# Side-chain replacements in a minibinder against a DUF1440 protein

The target, a DUF1440 domain-containing protein from the Terrabacteria group: MRDAGRGLLAGTMATVGMSALMLAGRRAGLLGKMPPEKITAHLLDRLGLRHDRETQDLLATLLHVGFGALAGAGFEVARRRLRPPLPRLLQGLAFGTAVWTVSYAGWVPALGIMAPPNRDRPGRPAVMLAAHWVYGALLALLSGPQNPAARRRGR

The starting minibinder, 90 residues long: DDEYEKKMMDIEFEGLKKSVDDFFKEAIDKGLNPDETYALRTQTKTNVTNFKIAFKKYDETGDKEYLKKAIEAVGKIAAIFAIIEIEEEQ

Co-folded model of the target and the binder:
């Protein structure tokens, strides 16, 4: 329970960091429309729902943060259950890369929401990968120890 | 009309502040020392606010000194959670 709660906080903070990197990439002209905007617009179109832009923007943000928080909870729980023999930072970077691969290179283009990375806007795949590395690094830095019970027992 | 970017970070920072409150409330409910836990919560929330302010100024100006200040705030948050990890290990 504390594992999942810490993971939710870490995931939320990591999402904020990722969003900050995505905004910097957009400011540099590398990103175009934000992927959460595109995903949410596609979902609303598929459901036949018409909404004003304010509602779409709010929903896009809530889904983005909610997904990142839940993924962070999953990361924290999985780290404590599986205890990977990797440095904490590498666990985070691998997780961020996996999320990028499954979503940005996987189901997002498979559903026709965006082009796959090899046919996407120049620069966006790299900015998105870097954003997921920021997400994973922050997730790792804010995560708890993966062996808390063993350490307490050894004292 | 790119209002999404302007609103997204505000909403995300409010969600982060709530998540900090929820985490530290749960920690106190589980029996951690309230005085120490409130102090750590206060420090965490202060640095979340500092991060928000610094990043918004970076976004408004492009001045990389504000980006540096935002990174410093994140580092202080990470240090607070390292302290929590040490206390949990004892």
């Amino acid at each position: 329970m504390r594992d999942a709660g810490r993971g939710l906080l870490a995931g939320t903070m990591a999402t904020v960091g990722m969003s900050a990197l995505m905004l910097a990439g957009r400011r540099a002209g590398l990103l175009g429309k934000m992927p959460p905007e595109k995903i949410t617009a596609h979902l609303l179109d598929r459901l036949g729902l018409r909404h004003d832009r304010e509602t779409q923007d709010l929903l896009a943000t809530l889904l983005h943060v909610g997904f990142g928080a839940l993924a962070g909870a999953g990361f924290e729980v999985a780290r404590r259950r599986l205890r990977p023999p990797l440095p904490r930072l590498l666990q985070g970077l691998a997780f961020g890369t996996a999320v990028w691969t499954v979503s940005y290179a996987g189901w997002v283009p498979a559903l026709g929401i965006m082009a796959p990375p090899n046919r996407d806007r120049p620069g966006r795949p790299a900015v998105m990968l870097a954003a997921h590395w920021v997400y994973g690094a922050l997730l790792a830095l804010l995560s708890g120890p993966q062996n808390p019970a063993a350490r307490r027992r050894g004292r | 009309d790119d209002e999404y970017e302007k609103k997204m970070m505000d909403i995300e920072f409010e969600g982060l502040k709530k998540s900090v409150d929820d985490f530290f409330k749960e920690a106190i409910d589980k029996g951690l020392n309230p005085d120490e836990t409130y102090a750590l919560r206060t420090q965490t929330k202060t640095n979340v606010t500092n991060f928000k302010i610094a990043f918004k100024k970076y976004d408004e100006t492009g001045d990389k000194e504000y980006l540096k200040k935002a990174i410093e705030a994140v580092g202080k948050i990470a240090a607070i959670f390292a302290i929590i990890e040490i206390e949990e290990e004892q």

The site is mostly helical. Target Leu9, Met13, Val16, Ala20 and Leu23 form a hydrophobic stripe, flanked by Thr61 and Val65 on one side and Leu142 on the other. Charged target residues cluster at its ends, Arg6 and Arg151 at one and Arg26, Arg27, Glu37 and Asp57 at the other. The binder lays helix 1 along the stripe, with helices 2 and 3 making further contacts. All structures and binding effects here come from computation, not measurement.

1. The first mutant is F13Y, in binder helix 1, where Phe13 rests against target Val16. Placed in the starting design, it shifts predicted binding favorably. Tyr13 keeps the Val16 contact, while binder Val74 and Ile77 reach target Leu142 and some helix 1 packing is lost. The hydroxyl has no evident partner, so the benefit may come from altered seating of the binder. This mutant becomes the working design.

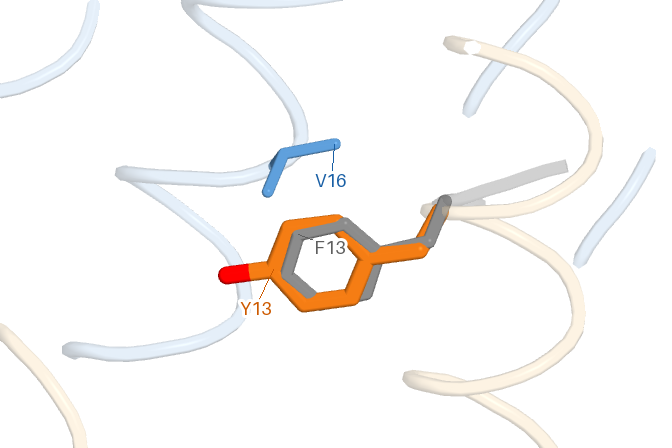
F13Y beside target Val16, with the old side chain in gray, the new one in orange and target residues in blue. In every panel, a dashed line is a polar contact in that particular model; the text goes by what most predictions agree on, which may be fewer bonds.

2. E85P replaces a helix 3 glutamate that forms salt bridges with target Arg6, Arg80 and Arg151. Predicted affinity is reduced. Pro85 only grazes target Met1, and binder Val74 and Ala78 lose target Leu142. Lost charge pairing or a proline-distorted helix could be responsible in this particular pose. Glu85 stays.

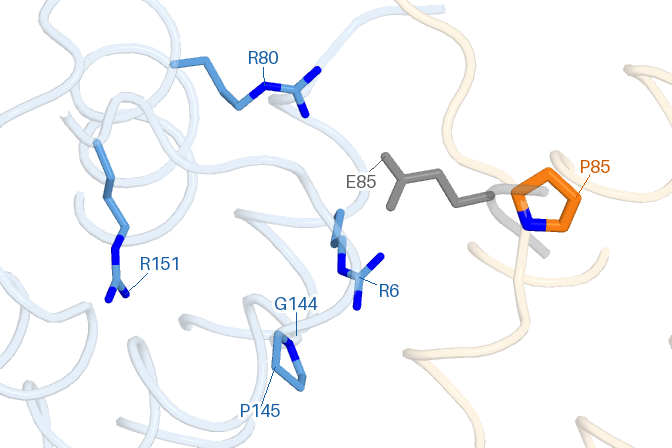
E85P with target Arg6, Arg80, Pro145 and Arg151.

3. K30E reverses a charge in helix 1, where Lys30 scarcely reaches target Arg2. Computed affinity stands below that of the working design. Glu30 does form a salt bridge with Arg2, but binder Phe51 loses target Met13, and binder Val74 loses target Leu141 and Leu142. A peripheral ion pair probably cannot repay that hydrophobic packing, and Lys30 is retained.

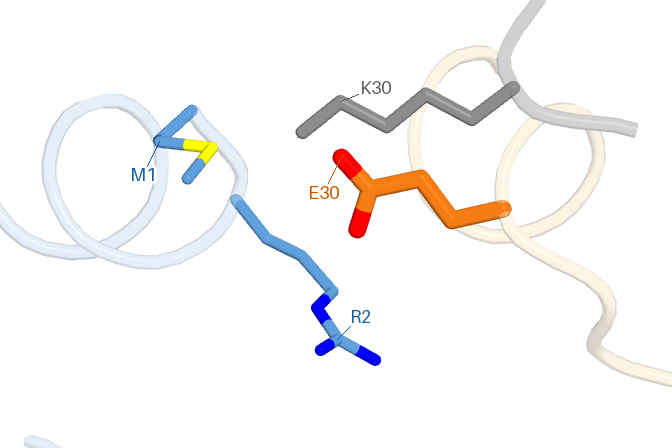
K30E near target Met1 and Arg2.

4. A78V enlarges a helix 3 alanine that touches target Leu142. The replacement leaves modelled binding about where it was. Val78 meets target Leu141 instead, and gains and losses elsewhere appear to cancel. It is not carried forward.

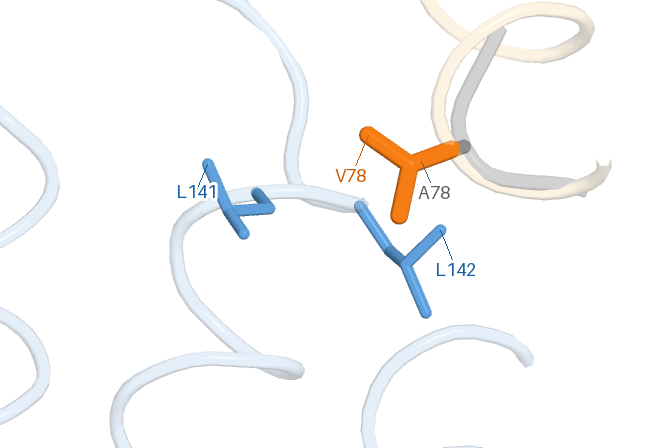
A78V with target Leu141 and Leu142, the old binder superposed on the new pose.

5. G15L/D59L changes Gly15 in helix 1, which hardly contacts target Thr12, and Asp59 in helix 2, which pairs with target Arg27. Predicted affinity is improved. Leu15 reaches target Leu62 and Val65, while Leu59 lies against target Leu23, Ala24 and Arg27. Both cover nonpolar surface, and leucine also suits a helix better than glycine, but this mutant cannot apportion the credit. Both enter the working design.

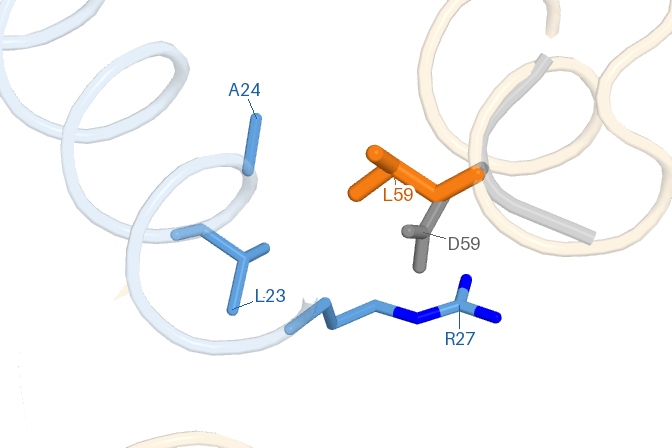
D59L with target Leu23, Ala24 and Arg27, the old binder superposed on the new pose.

6. L15F/I77Y puts aromatic rings in place of Leu15, which contacts target Leu62 and Val65, and Ile77 in helix 3, which contacts target Met13. Expected affinity stands far below that of the working design. The rings keep those partners, but binder Met9 loses target Ser19 and Ala20, and binder Tyr13 loses target Val16. Extra bulk at either position may lever helix 1 away from the stripe. Neither replacement is kept.

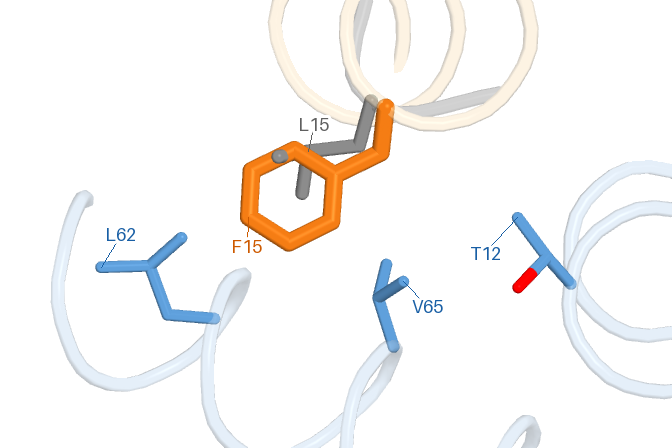
L15F with target Thr12, Leu62 and Val65.

7. K7E/I77H/E85R/E88D alters helices 1 and 3. Binder Lys7 brushes target Glu54, Ile77 rests on target Met13, Glu85 contacts target Arg88 and Pro145, and Glu88 pairs with target Arg2 and Arg6. Together the replacements shift predicted binding very unfavorably. The mutant cannot be placed reliably, so its contacts are unknown. An arginine facing a basic patch and a polar histidine facing methionine are plausible liabilities, though neither is tested alone. The set is dropped.

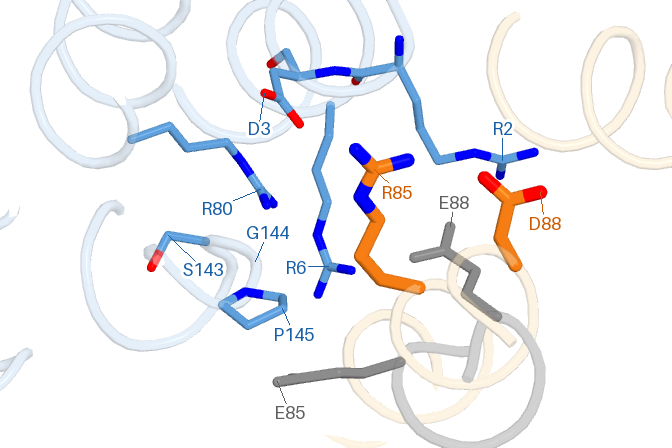
E85R and E88D near target Arg2, Arg6, Arg80 and Pro145, the mutant superposed on the earlier design's pose.

8. L59N puts a small polar residue in place of the helix 2 leucine that covers target Leu23, Ala24 and Arg27. Computed affinity is essentially unchanged. Asn59 makes only glancing contact with target Ala20, so the leucine's packing seems dispensable. That points indirectly to Leu15 as the main contributor in mutant 5. The working design keeps Leu59.

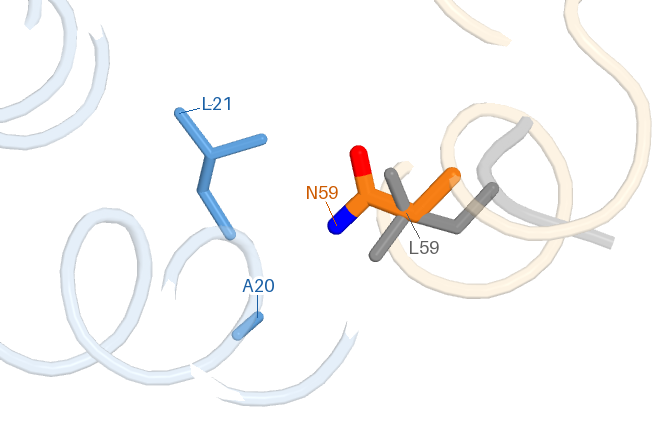
L59N with target Ala20 and Leu21, the old binder superposed on the new pose.

9. D2E/Y4F/E12M/L59E changes the same leucine along with three helix 1 residues. Asp2 pairs with target Arg26; Tyr4 lies against target Met34, Glu37, Asp57 and Ala60; and Glu12 hydrogen-bonds to target Ser19 and touches Val65. Predicted affinity falls far below that of the working design. Glu2 has no stable partner, Phe4 keeps only Glu37 and Asp57, and Glu59 trades packing for a salt bridge with target Arg27. Met12 spreads over more of the target, including Thr15, Val16 and His64, but gives up the hydrogen bond. That bond may help hold helix 1 in register, although any of the four changes could share the blame. None is retained.

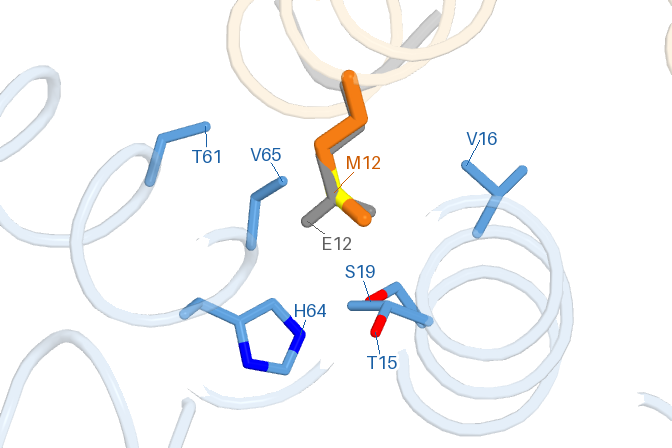
E12M among target Thr15, Val16, Ser19, His64 and Val65.

10. E89D shortens a glutamate near the end of helix 3 that forms a salt bridge with target Arg151. It leaves expected binding much as it was. Asp89 has no persistent target contact, which suggests that this bridge, probably exposed to water, is worth little. Glu89 stays.

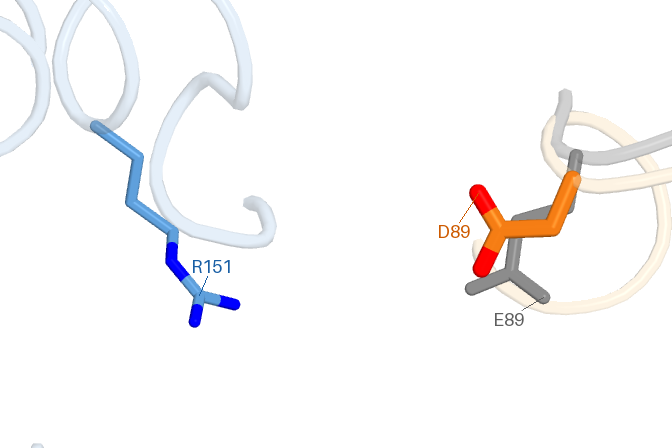
E89D beside target Arg151.

11. E85P returns in the present working design, where binder Glu85 pairs with target Arg88 and touches Pro145. Modelled affinity is about the same. Pro85 makes no lasting contact with the target. In mutant 2 the glutamate had a different set of arginine partners, so the cost of replacing it seems to depend on the pose and the surrounding sequence. The proline is not adopted.

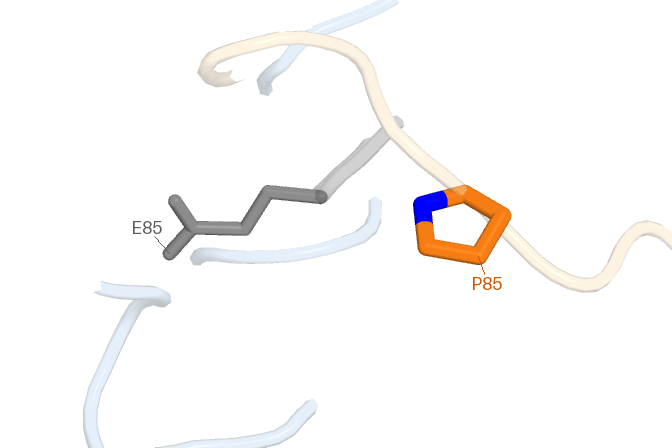
E85P, the old binder superposed on the new pose, with no target residue near enough to draw.

12. E3D shortens a residue at the start of helix 1 that only skims target Asp57. Predicted affinity stands roughly level with that of the working design. Asp3 is just as marginal, as one might expect when charge is conserved at the rim. Glu3 remains.

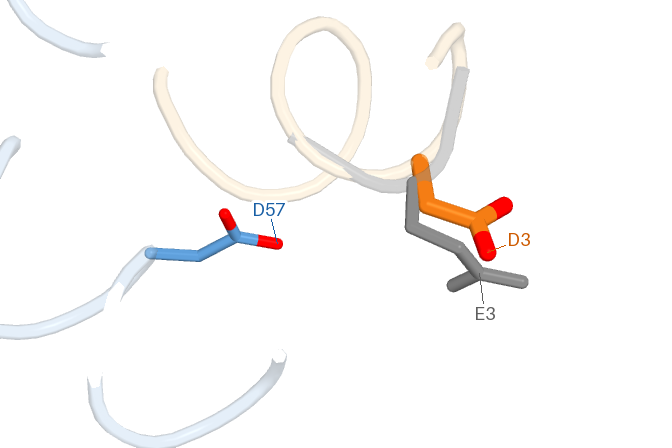
E3D near target Asp57.

13. F55L replaces a helix 2 phenylalanine that sits on target Ala20. In the working design, it shifts computed binding favorably. Leu55 touches both Val16 and Ala20 of the target. Binder Val20 gains target Leu9 and binder Glu12 gains target Thr61, though some other packing is lost. The smaller, branched side chain probably fits the stripe more closely than the ring, and it is carried forward.

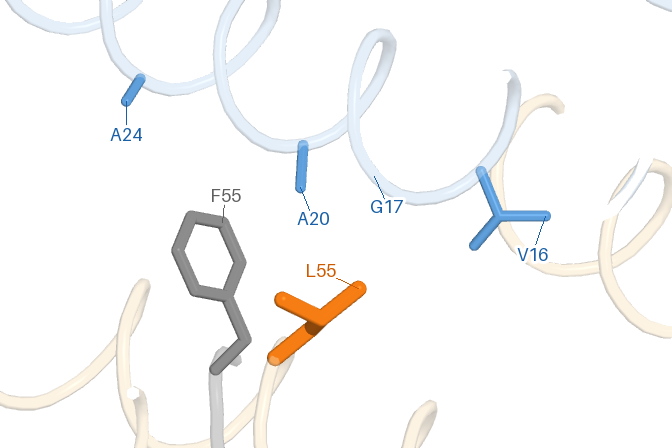
F55L with target Val16, Gly17, Ala20 and Ala24.

14. F23Y/E89A changes Phe23 in helix 1, which lies over target Gly5, Arg6 and Leu9, and Glu89, which pairs with target Arg151. Expected affinity is practically unchanged. Tyr23 keeps Arg6 and Leu9 and exchanges Gly5 for target Arg2, while Ala89 has no stable partner. Unless opposing effects cancel, neither the hydroxyl nor the terminal bridge matters much. The pair is not kept.

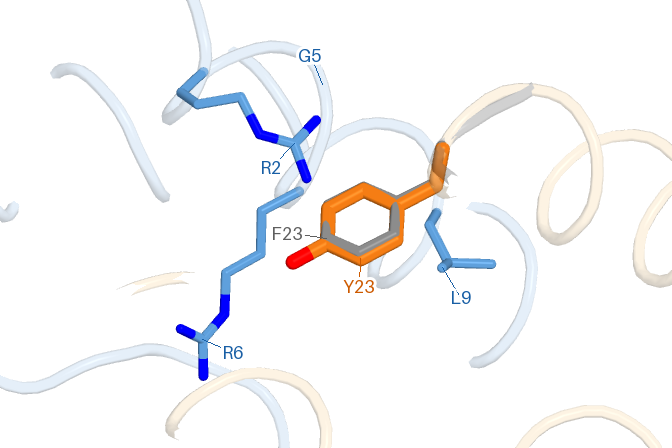
F23Y with target Arg2, Gly5, Arg6 and Leu9.

15. Y4Q/K7R/E26A/F81L changes both ends of the interface. In helix 1, Tyr4 contacts target Glu37 and Asp57, Lys7 pairs with target Glu54, and Glu26 grazes target Met1. In helix 3, Phe81 contacts target Arg6, Leu9 and Leu142. Predicted affinity stands above that of the working design. Gln4 hydrogen-bonds to target Arg26 and Glu37, and Arg7 bridges to target Asp57 despite the like charge of target Arg53 nearby. Ala26 makes no steady contact, and Leu81 keeps Arg6 and Leu9. Better polar pairing around target Glu37 and Asp57 is a reasonable explanation, but no replacement is isolated. All four are kept.

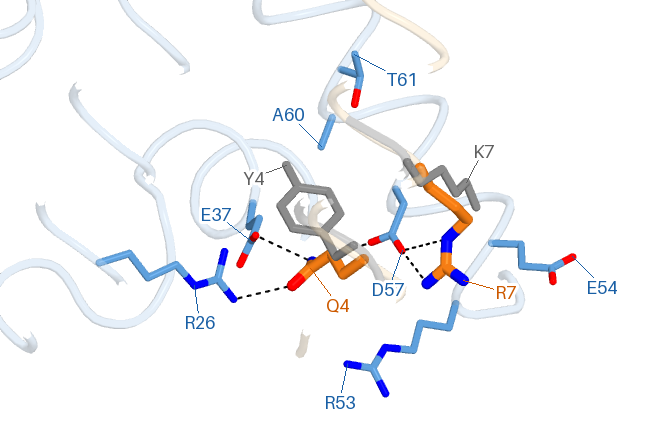
Y4Q and K7R with target Arg26, Glu37, Arg53, Glu54 and Asp57.

The best design is mutant 15, which carries Y4Q/K7R/F13Y/G15L/E26A/F55L/D59L/F81L. It is predicted to bind far better than the start, and its interface is modelled with confidence.

Its sequence: DDEQEKRMMDIEYELLKKSVDDFFKAAIDKGLNPDETYALRTQTKTNVTNFKIALKKYLETGDKEYLKKAIEAVGKIAAILAIIEIEEEQ

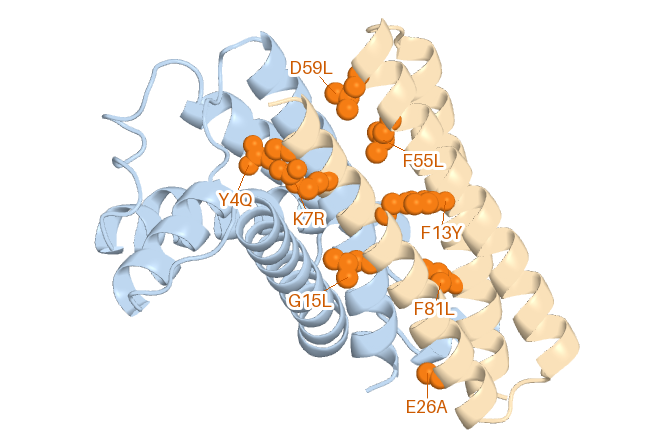
The whole final complex, with the target in pale blue, the binder in pale orange and side chains that differ from the start as orange spheres.

Against this target, the predictions favor a hydrophobic center built largely from medium-sized side chains. Binder Met9, Leu16, Phe23, Phe51, Leu55, Ile77 and Leu81 cover the target stripe from Leu9 to Leu23. Binder Leu15 reaches target Leu62 and Val65, and binder Val74 and Ala78 meet the patch around target Leu142. Single replacements support tyrosine at binder position 13 and leucine at 55, whereas position 59 accepts leucine or asparagine.

Around that center, the favored design supplies matched polar partners, on evidence from combined replacements: Glu12 for target Ser19, Gln4 for target Arg26 and Glu37, Arg7 for target Asp57, and an acidic end of helix 3 facing the target's arginines. Individual rim salt bridges are often dispensable, and a new one is not expected to help if packing is lost with it. The predictions argue against aromatic rings at binder positions 15 and 77 together, and against proline at 85, which is neutral at best. They also disfavor the combinations that remove the Glu12 hydrogen bond or put a polar residue at 77 and a positive charge at 85.